# An antibody Fv against a DUF1488 protein

The surface this antibody covered was a patch of strands and loops, flanked by short stretches of helix, on a DUF1488 domain-containing protein from Burkholderiaceae.

The target: MDASFQISDAQSPTLGDYLSFTITDGAVTVPGRISGTALAVLSPDLDRETAFEANRERIRKAAFEMRRINPGLDMINLGSDNFSS

The starting Fv: VH: QVQLVQSGAEVKKPGSSVKVSCKASGGTFRTYGISWVRQAPGQGLEWMGGISPIDGKTNYAQKFQGRVTITADESTSTAYMELSSLRSEDTAVYYCARVDRGDYFGSDDFDSGMAIWGQGTTVTVSS VL: QSALTQPASVSASPGQSITISCTGTSSDIGLLAPISWYQQHPGKAPKLLIFDVTNRPSGVSHRFSGSKSGNTASLTISGLQAEDEADYYCASDDSSHREVFGTGTKVTVL

Folding the sequences together gives this model.
């Protein structure tokens, strides 16, 4: 996964239990979201924003894999299945 | 089933403030996902602001920045919207609303719709 | 803050299908933003019909469907019935996660 693939800081929506972020893949940007359930799988005892920061590299890798497998998606949604072993 | 019950109608003078309450009952007592929407007579819906269910931070429509304060008290499962410096154009029905997470608990969804609405509170501003 | 643009009114006969458009008017209303649709009968609170562009809550008729193409979302009501006569609003997040409602569409069943 090269340095041209990045994710932004997370933003809290006013509605819903998820965090939003921006994926930069070279010159292209794509919106991303990670569910509250996925964040709980990653860090069950942390609040959502803290869980995101503690797992930023795992989230970046999951976003990269989703985009690699599904290059036509206009939004990347990460659920608990993206982090289960 | 979660229900949102709002405080009763208010008649206010210009320049005063109003504080409307919204109590959640019959389900979870999470109030952080409460949004406030108003509707002036014969007009459309207008979002005023809300409290994020994630971090408890408020987000306000630019039109209401500086006049609206939205708060929540988890111990009583009650959210509040206070609008200051009232004018006649603030005459409207004020609704609280939230996402319904009960149908999707334990699944990965990105529900962003206001599925649960209070009954509305009429605020009339007249001299 | 910009409102989302909707037609003021749409009318059709029972059994027909109609489509209500909802178009963003600024860069602050993102092309990929989640879209919801609400139905409101006179004197009643709004009712959620569609969230996240295409999803129907439990108990909402399959006659309602949502879609999005470019910067325009659409609500389609198939098999139009008398009780569908109401006002309809779209809503979306802007880039700062502020909700923005559409201007509203009055649906008349002829």
């Amino acid at each position: 996964m090269d340095a041209s693939f990045q994710i932004s800081d997370a933003q809290s929506p006013t509605l819903g239990d998820y965090l939003s972020f921006t994926i930069t893949d070279g010159a292209v940007t794509v919106p991303g979201r990670i569910s509250g359930t996925a964040l709980a799988v990653l860090s069950p005892d942390l609040d959502r924003e803290t869980a995101f920061e503690a797992n930023r590299e795992r989230i970046r890798k999951a976003a990269f894999e989703m985009r690699r497998i599904n290059p036509g998606l206009d939004m990347i949604n990460l659920g608990s299945d993206n982090f289960s072993s | 089933q979660v229900q949102l019950v709002q405080s009763g109608a208010e008649v206010k003078k210009p320049g005063s403030s109003v504080k409307v309450s919204c109590k959640a009952s019959g389900g979870t007592f999470r109030t952080y996902g409460i949004s406030w929407v108003r509707q002036a007579p014969g007009q459309g819906l207008e979002w005023m602001g809300g409290i994020s269910p994630i971090d408890g931070k408020t987000n306000y429509a630019q039109k209401f920045q500086g006049r609206v304060t939205i708060t929540a008290d988890e111990s009583t499962s009650t959210a509040y919207m206070e609008l200051s410096s009232l004018r006649s154009e603030d005459t409207a029905v004020y609704y609280c609303a939230r996402v319904d997470r009960g149908d999707y608990f334990g699944s990965d969804d990105f529900d962003s719709g206001m599925a649960i609405w209070g009954q509305g509170t009429t605020v009339t501003v007249s001299s | 803050q910009s409102a989302l643009t909707q037609p003021a009114s749409v009318s059709a006969s029972p059994g027909q299908s109609i489509t209500i458009s909802c178009t963003g008017t600024s860069s602050d209303i993102g092309l990929l933003a989640p879209i919801s649709w609400y139905q409101q009968h006179p004197g009643k609170a709004p009712k959620l019909l569609i969230f996240d562009v295409t999803n129907r809550p439990s108990g909402v008729s399959h006659r309602f469907s949502g879609s999005k193409s470019g910067n325009t979302a659409s609500l389609t009501i198939s098999g139009l019935q008398a009780e569908d006569e109401a006002d309809y609003y779209c809503a979306s997040d802007d880039s700062s996660h502020r909700e923005v409602f559409g201007t509203g569409t009055k649906v008349t069943v002829l």

Every structure and binding verdict here came from computation, with nothing measured. Numbering runs sequentially along each chain, and residues given without a heavy-chain or light-chain label belong to the target.

## The light chain beside R33 and P31

We began with light-chain D52V, replacing an aspartate salt-bridged to target R33. Against the starting design, the prediction was weaker binding. No reliable pose emerged, but valine cannot pair with arginine, which probably mattered.

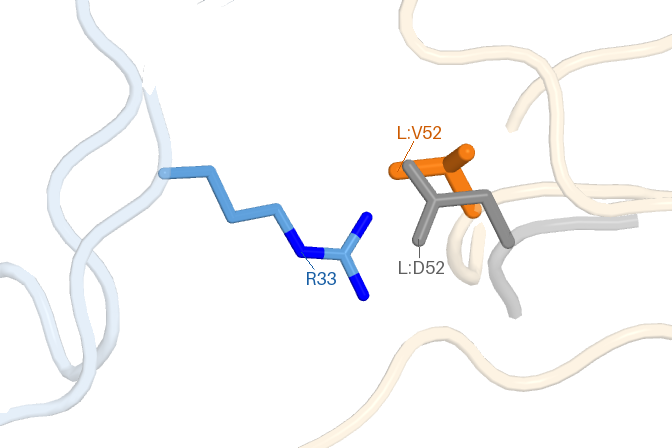
Light-chain D52V beside R33, with the old side chain gray, the new one orange and the target blue. Dashes in these pictures mark polar contacts in a single prediction; the description keeps to bonds found in a majority of the models.

Next came light-chain G30F, at a glycine without steady target contact. The binder was expected to bind more tightly, and this became the working design. The phenylalanine only grazed target P31 and some packing elsewhere disappeared, so the contacts left the gain unexplained.

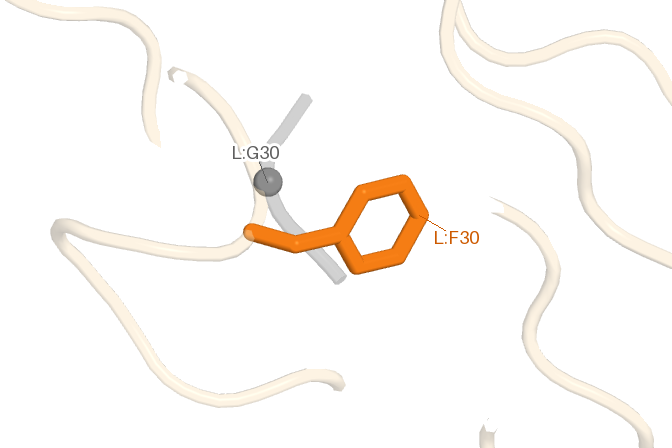
Light-chain G30F, with no target residue close enough to draw.

## Across the central strands and the P13–L15 loop

Round three combined heavy-chain Y32S + I34L + D108R with light-chain H97Q. The aspartate had hydrogen-bonded to target S35 and S80, the histidine to T14 and S20. Were the binder to adopt these, the predicted result would be a large loss of binding. No dependable pose remained; disrupting those polar anchors was a plausible cause.

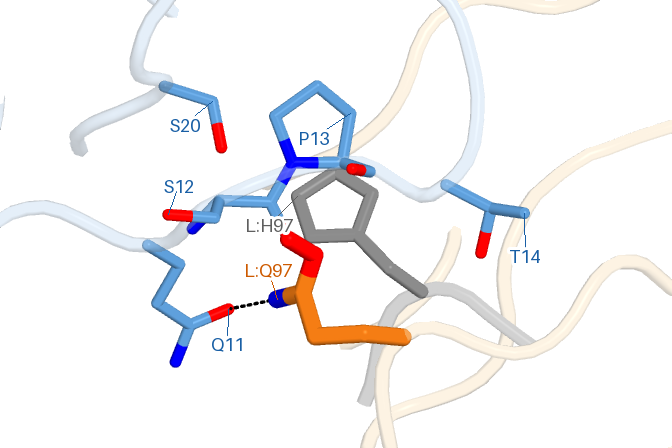
Light-chain H97Q with target Q11, S12, P13, T14 and S20.

Then came heavy-chain S52T + V99I + F110Y with light-chain F30V. Heavy-chain F110 had lain against target Y18, R33–S35, N77 and L78; the others made glancing contacts. The modelled association deteriorated sharply. Without a trustworthy pose, no single substitution could be blamed.

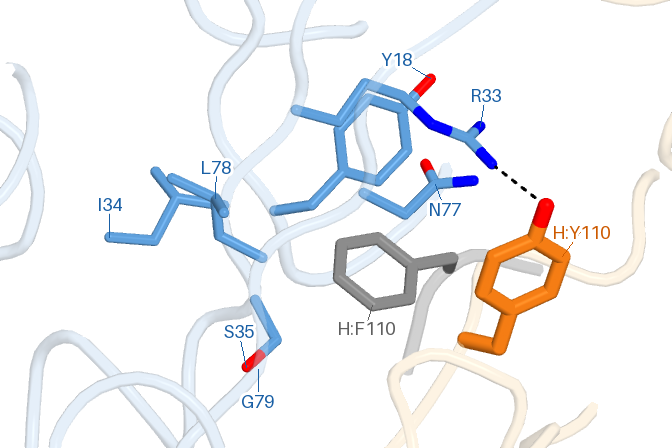
Heavy-chain F110Y among target Y18, R33–S35 and N77–G79.

Heavy-chain G50N + F105P with light-chain S96N followed. The glycine had brushed target T14, and the serine Q11. The computed call was unfavorable. Heavy-chain N50 packed on T14, while light-chain H97 traded its hydrogen bonds to T14 and S20 for one to Q11, perhaps a poor exchange.

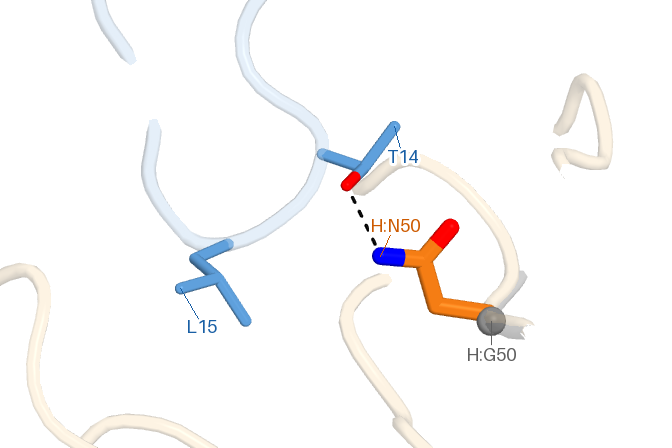
Heavy-chain G50N near target T14 and L15.

Round six joined heavy-chain I51E to light-chain L31F + D52Y + S96T. Only the aspartate had a firm contact, its bridge to target R33. What this did, basically, was reduce predicted binding severely. The pose was uncertain, and the missing bridge was just one suspect.

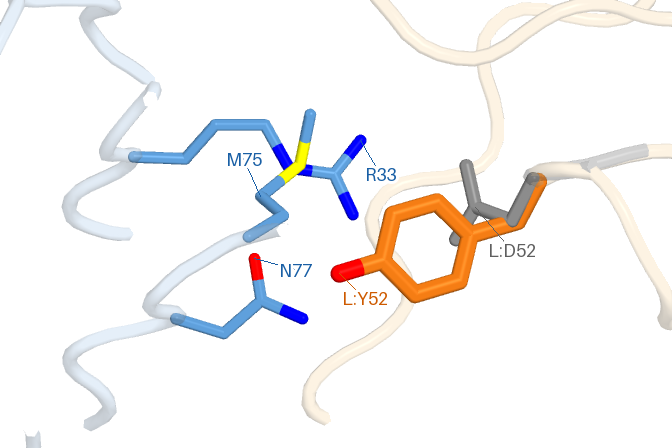
Light-chain D52Y, laid onto the earlier design's pose, with target R33, M75 and N77.

Next were heavy-chain T28S + I54V + V99G and light-chain T54S. Of the old residues, only heavy-chain V99 touched the target, lightly, at L15. Versus the working design, the prediction was stronger binding, and all were kept. Heavy-chain V54 now packed on S12, P13 and R48, and heavy-chain P53 on L15. Smaller side chains may have let the target loop settle closer.

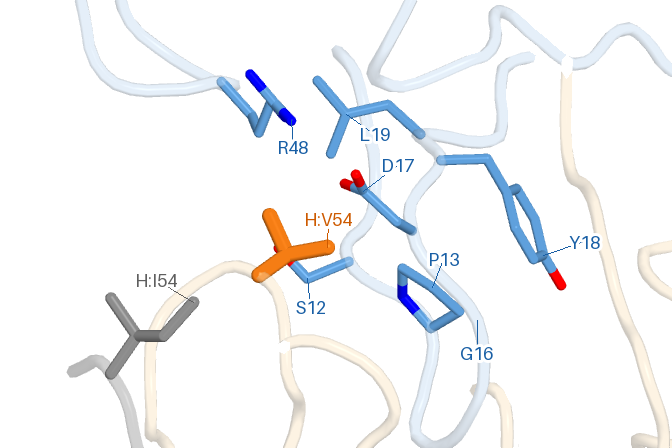
Heavy-chain I54V, the old binder laid onto the new pose, near target S12, P13, G16–L19 and R48.

## Around L15 and Y18

Round eight tried heavy-chain G99L + D111G with light-chain L32F. The glycine had skimmed target L15, and the other two a patch including Y18 and R33. The binder was expected to bind far less tightly. The new leucine packed on L15, but the pose moved and heavy-chain S52, P53 and V54 lost contacts, suggesting crowding.

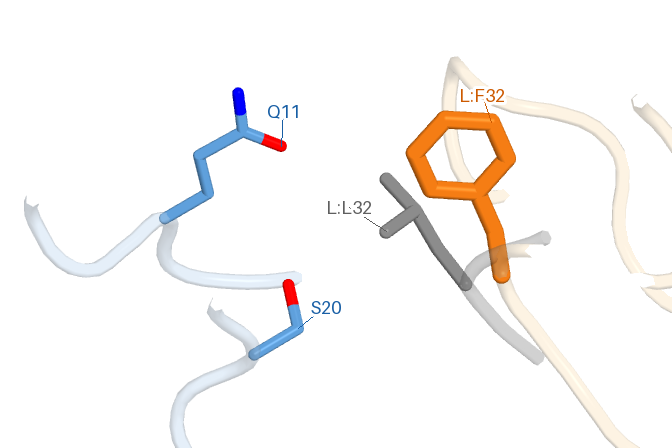
Light-chain L32F with target Q11 and S20.

Then we had heavy-chain Y32K with light-chain L32N + H97W. The histidine had packed on target S12, P13 and Y18 and bonded to T14 and S20; the others touched lightly. Adopting these would, by prediction, cost a great deal of binding. Tryptophan kept T14 and reached Q11 but gave up S12, Y18 and S20, perhaps too bulky for that niche. The bridge from light-chain K68 to D74 also vanished.

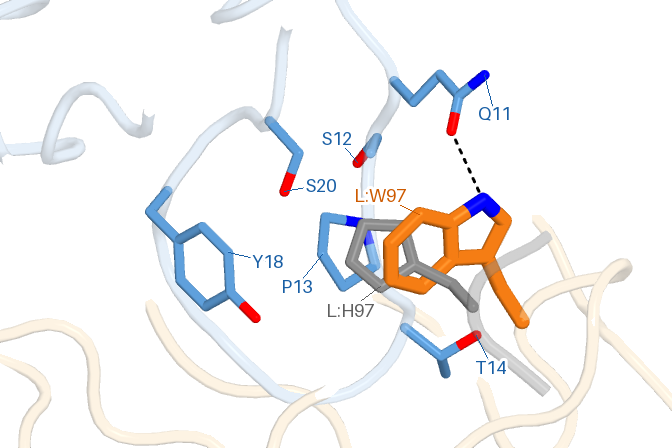
Light-chain H97W with target Q11–T14, Y18 and S20.

Heavy-chain S35Y + D111G + G113S came next. The serine and glycine had grazed target L15, the aspartate Y18 and R33. The modelled association worsened greatly. Tyrosine packed on L15, yet the pose shifted and heavy-chain S52, P53 and V54 again lost contacts, possibly pushed away by the ring.

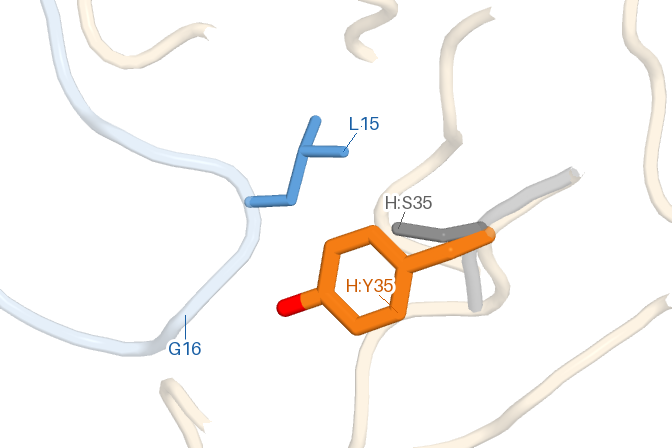
Heavy-chain S35Y, the old binder laid onto the new pose, near target L15 and G16.

Round eleven combined heavy-chain G33D + D111N with light-chain S95D + S96V. The glycine had brushed target T14 and L15, the aspartate Y18 and R33, and the serines Q11. The computed call was strongly unfavorable. Only the asparagine still touched the target, and the pose moved. Placing a charge beside hydrophobic L15 may have contributed.

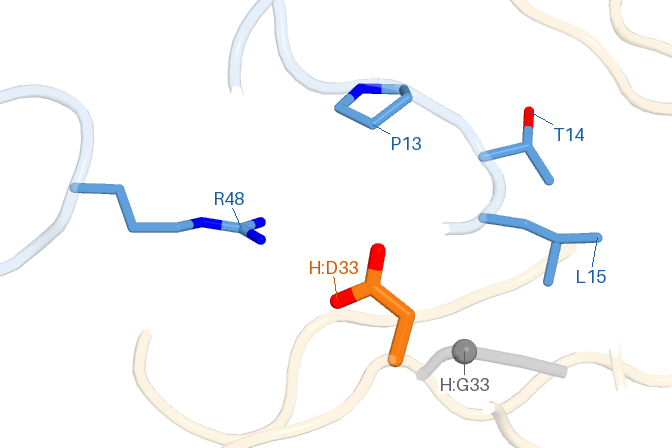
Heavy-chain G33D near target P13, T14, L15 and R48.

Next was heavy-chain S52N + D55N + G99T + S107Y. The old residues had, respectively, bonded to the target's P13 backbone, bonded to S12, grazed L15 and made a backbone bond to T37. In the model, this cut binding drastically. The T37 bond survived and threonine packed on L15, but neither asparagine kept its predecessor's bond. Removing a like charge near target E49 apparently could not compensate.

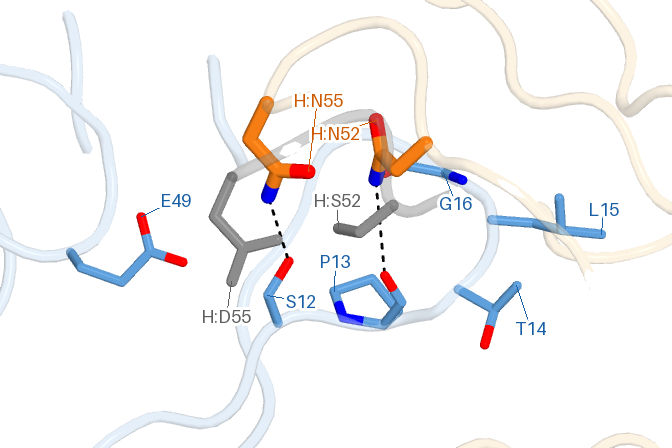
Heavy-chain S52N + D55N beside target S12–G16 and E49.

Heavy-chain D111N was then tested alone, at that aspartate lying lightly against target Y18 and R33. Compared with the working design, predicted binding was much weaker. Asparagine lost touch with R33, and heavy-chain P53, V54 and D55 lost contacts. The negative charge may have attracted R33 or organized CDR-H3, which would fit the glycine variants too.

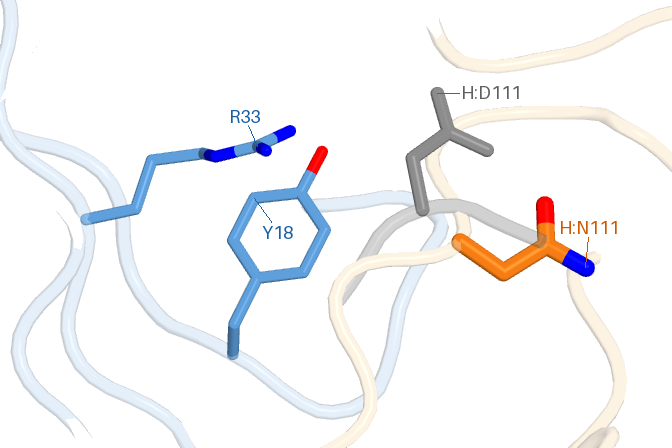
Heavy-chain D111N with target Y18 and R33.

Round fourteen brought heavy-chain G33P + S52Y + F110I with light-chain H97F. These sites had met the target's P13–L15 loop and, through the phenylalanine, Y18, R33–S35 and N77. The binder was expected to hold far less tightly. No credible pose was found, perhaps because aromatic packing and hydrogen bonding were disturbed together.

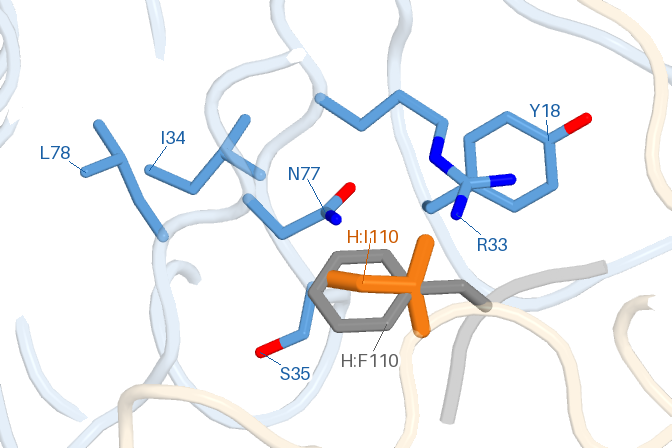
Heavy-chain F110I among target Y18, R33–S35, N77 and L78.

## The R33 side and the loop opposite

Light-chain D52Y returned by itself, replacing the partner of target R33. Were the binder to take it on, the predicted result would be a loss of binding. Tyrosine hydrogen-bonded to N77 instead. As with valine, the absent negative charge was the likely reason.

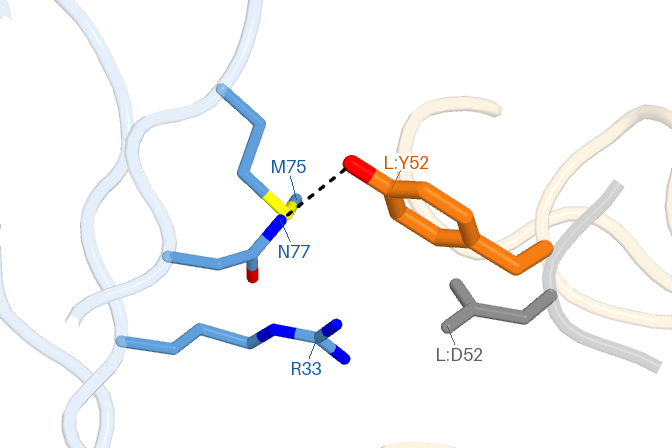
Light-chain D52Y with target R33, M75 and N77.

Heavy-chain G99I followed, at the glycine skimming target L15. The modelled association deteriorated badly. Isoleucine packed on L15 with no other contact changes to explain the drop. Together with the leucine and threonine variants, and the earlier move from valine to glycine, this suggested very little room here.

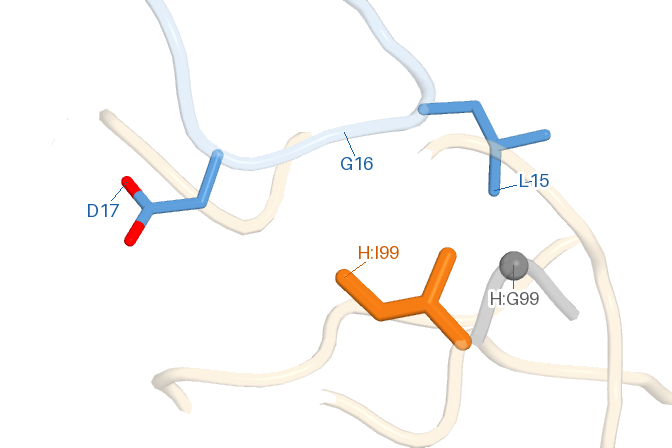
Heavy-chain G99I near target L15, G16 and D17.

Then came light-chain I35L + D52E + E99Q, where only the aspartate had steady contact, with target R33. The computed call was favorable, and all three joined the working design. Glutamate preserved the bridge and glutamine brushed L15, while heavy-chain V54 gained D17 and light-chain I29 gained T22. The longer acid may have eased the fit, though its share was not isolated.

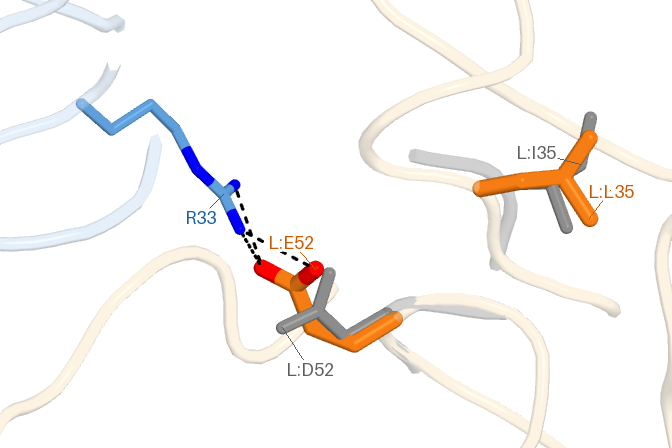
Light-chain D52E + I35L with target R33.

Round eighteen combined heavy-chain V54L with light-chain A33S + P34I. Valine had packed on target S12, P13, D17 and R48, alanine on M75, and proline had grazed R33. The effect was to reduce predicted binding. Serine retained M75, but leucine kept only D17, and heavy-chain P53 lost L15 and G16. Like the original isoleucine, leucine seemed a poorer fit than valine.

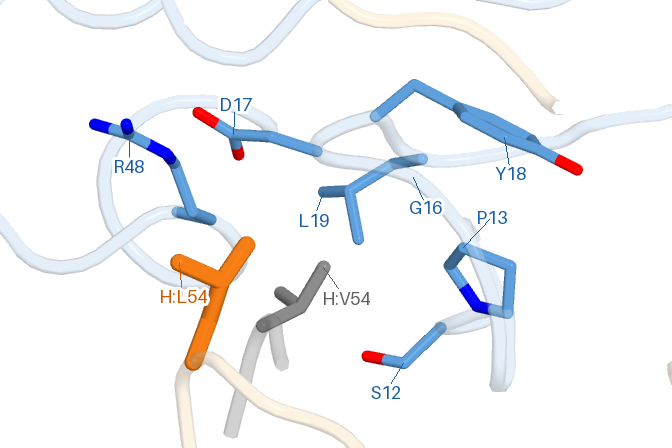
Heavy-chain V54L near target S12, P13, G16–L19 and R48.

## The whole interface

The best design carried heavy-chain T28S + I54V + V99G and light-chain G30F + I35L + D52E + E99Q + T54S. It was predicted to bind far better than the start, with a confidently modelled interface in which light-chain F30 packed on target S20 and P31.

Its sequence: VH: QVQLVQSGAEVKKPGSSVKVSCKASGGSFRTYGISWVRQAPGQGLEWMGGISPVDGKTNYAQKFQGRVTITADESTSTAYMELSSLRSEDTAVYYCARGDRGDYFGSDDFDSGMAIWGQGTTVTVSS VL: QSALTQPASVSASPGQSITISCTGTSSDIFLLAPLSWYQQHPGKAPKLLIFEVSNRPSGVSHRFSGSKSGNTASLTISGLQAEDEADYYCASDDSSHRQVFGTGTKVTVL

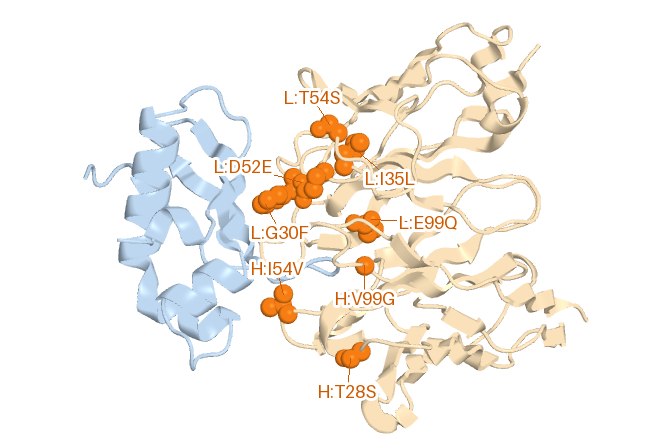
The final complex, target pale blue and binder pale orange, with side chains that differ from the start as orange spheres.

What did this target want? Near R33, the predictions favored acids: aspartate or glutamate at light-chain 52, and aspartate at heavy-chain 111, however slight its contact looked. On the strands, they favored phenylalanine at light-chain 30. The best design also kept heavy-chain F110 against Y18 and R33–S35, and heavy-chain D108 bonded to S35 and S80, although these were only ever changed alongside other residues.

Along the target's S12–G16 loop, the predictions favored compact side chains, with glycine at heavy-chain 99 and, less certainly, valine at heavy-chain 54. Hydrogen bonds from heavy-chain S52 and D55 and light-chain H97 also appeared worth preserving. The things to avoid were neutralizing the acids near R33, trading away those hydrogen bonds, and adding bulk against L15, where extra packing repeatedly accompanied weaker predicted binding.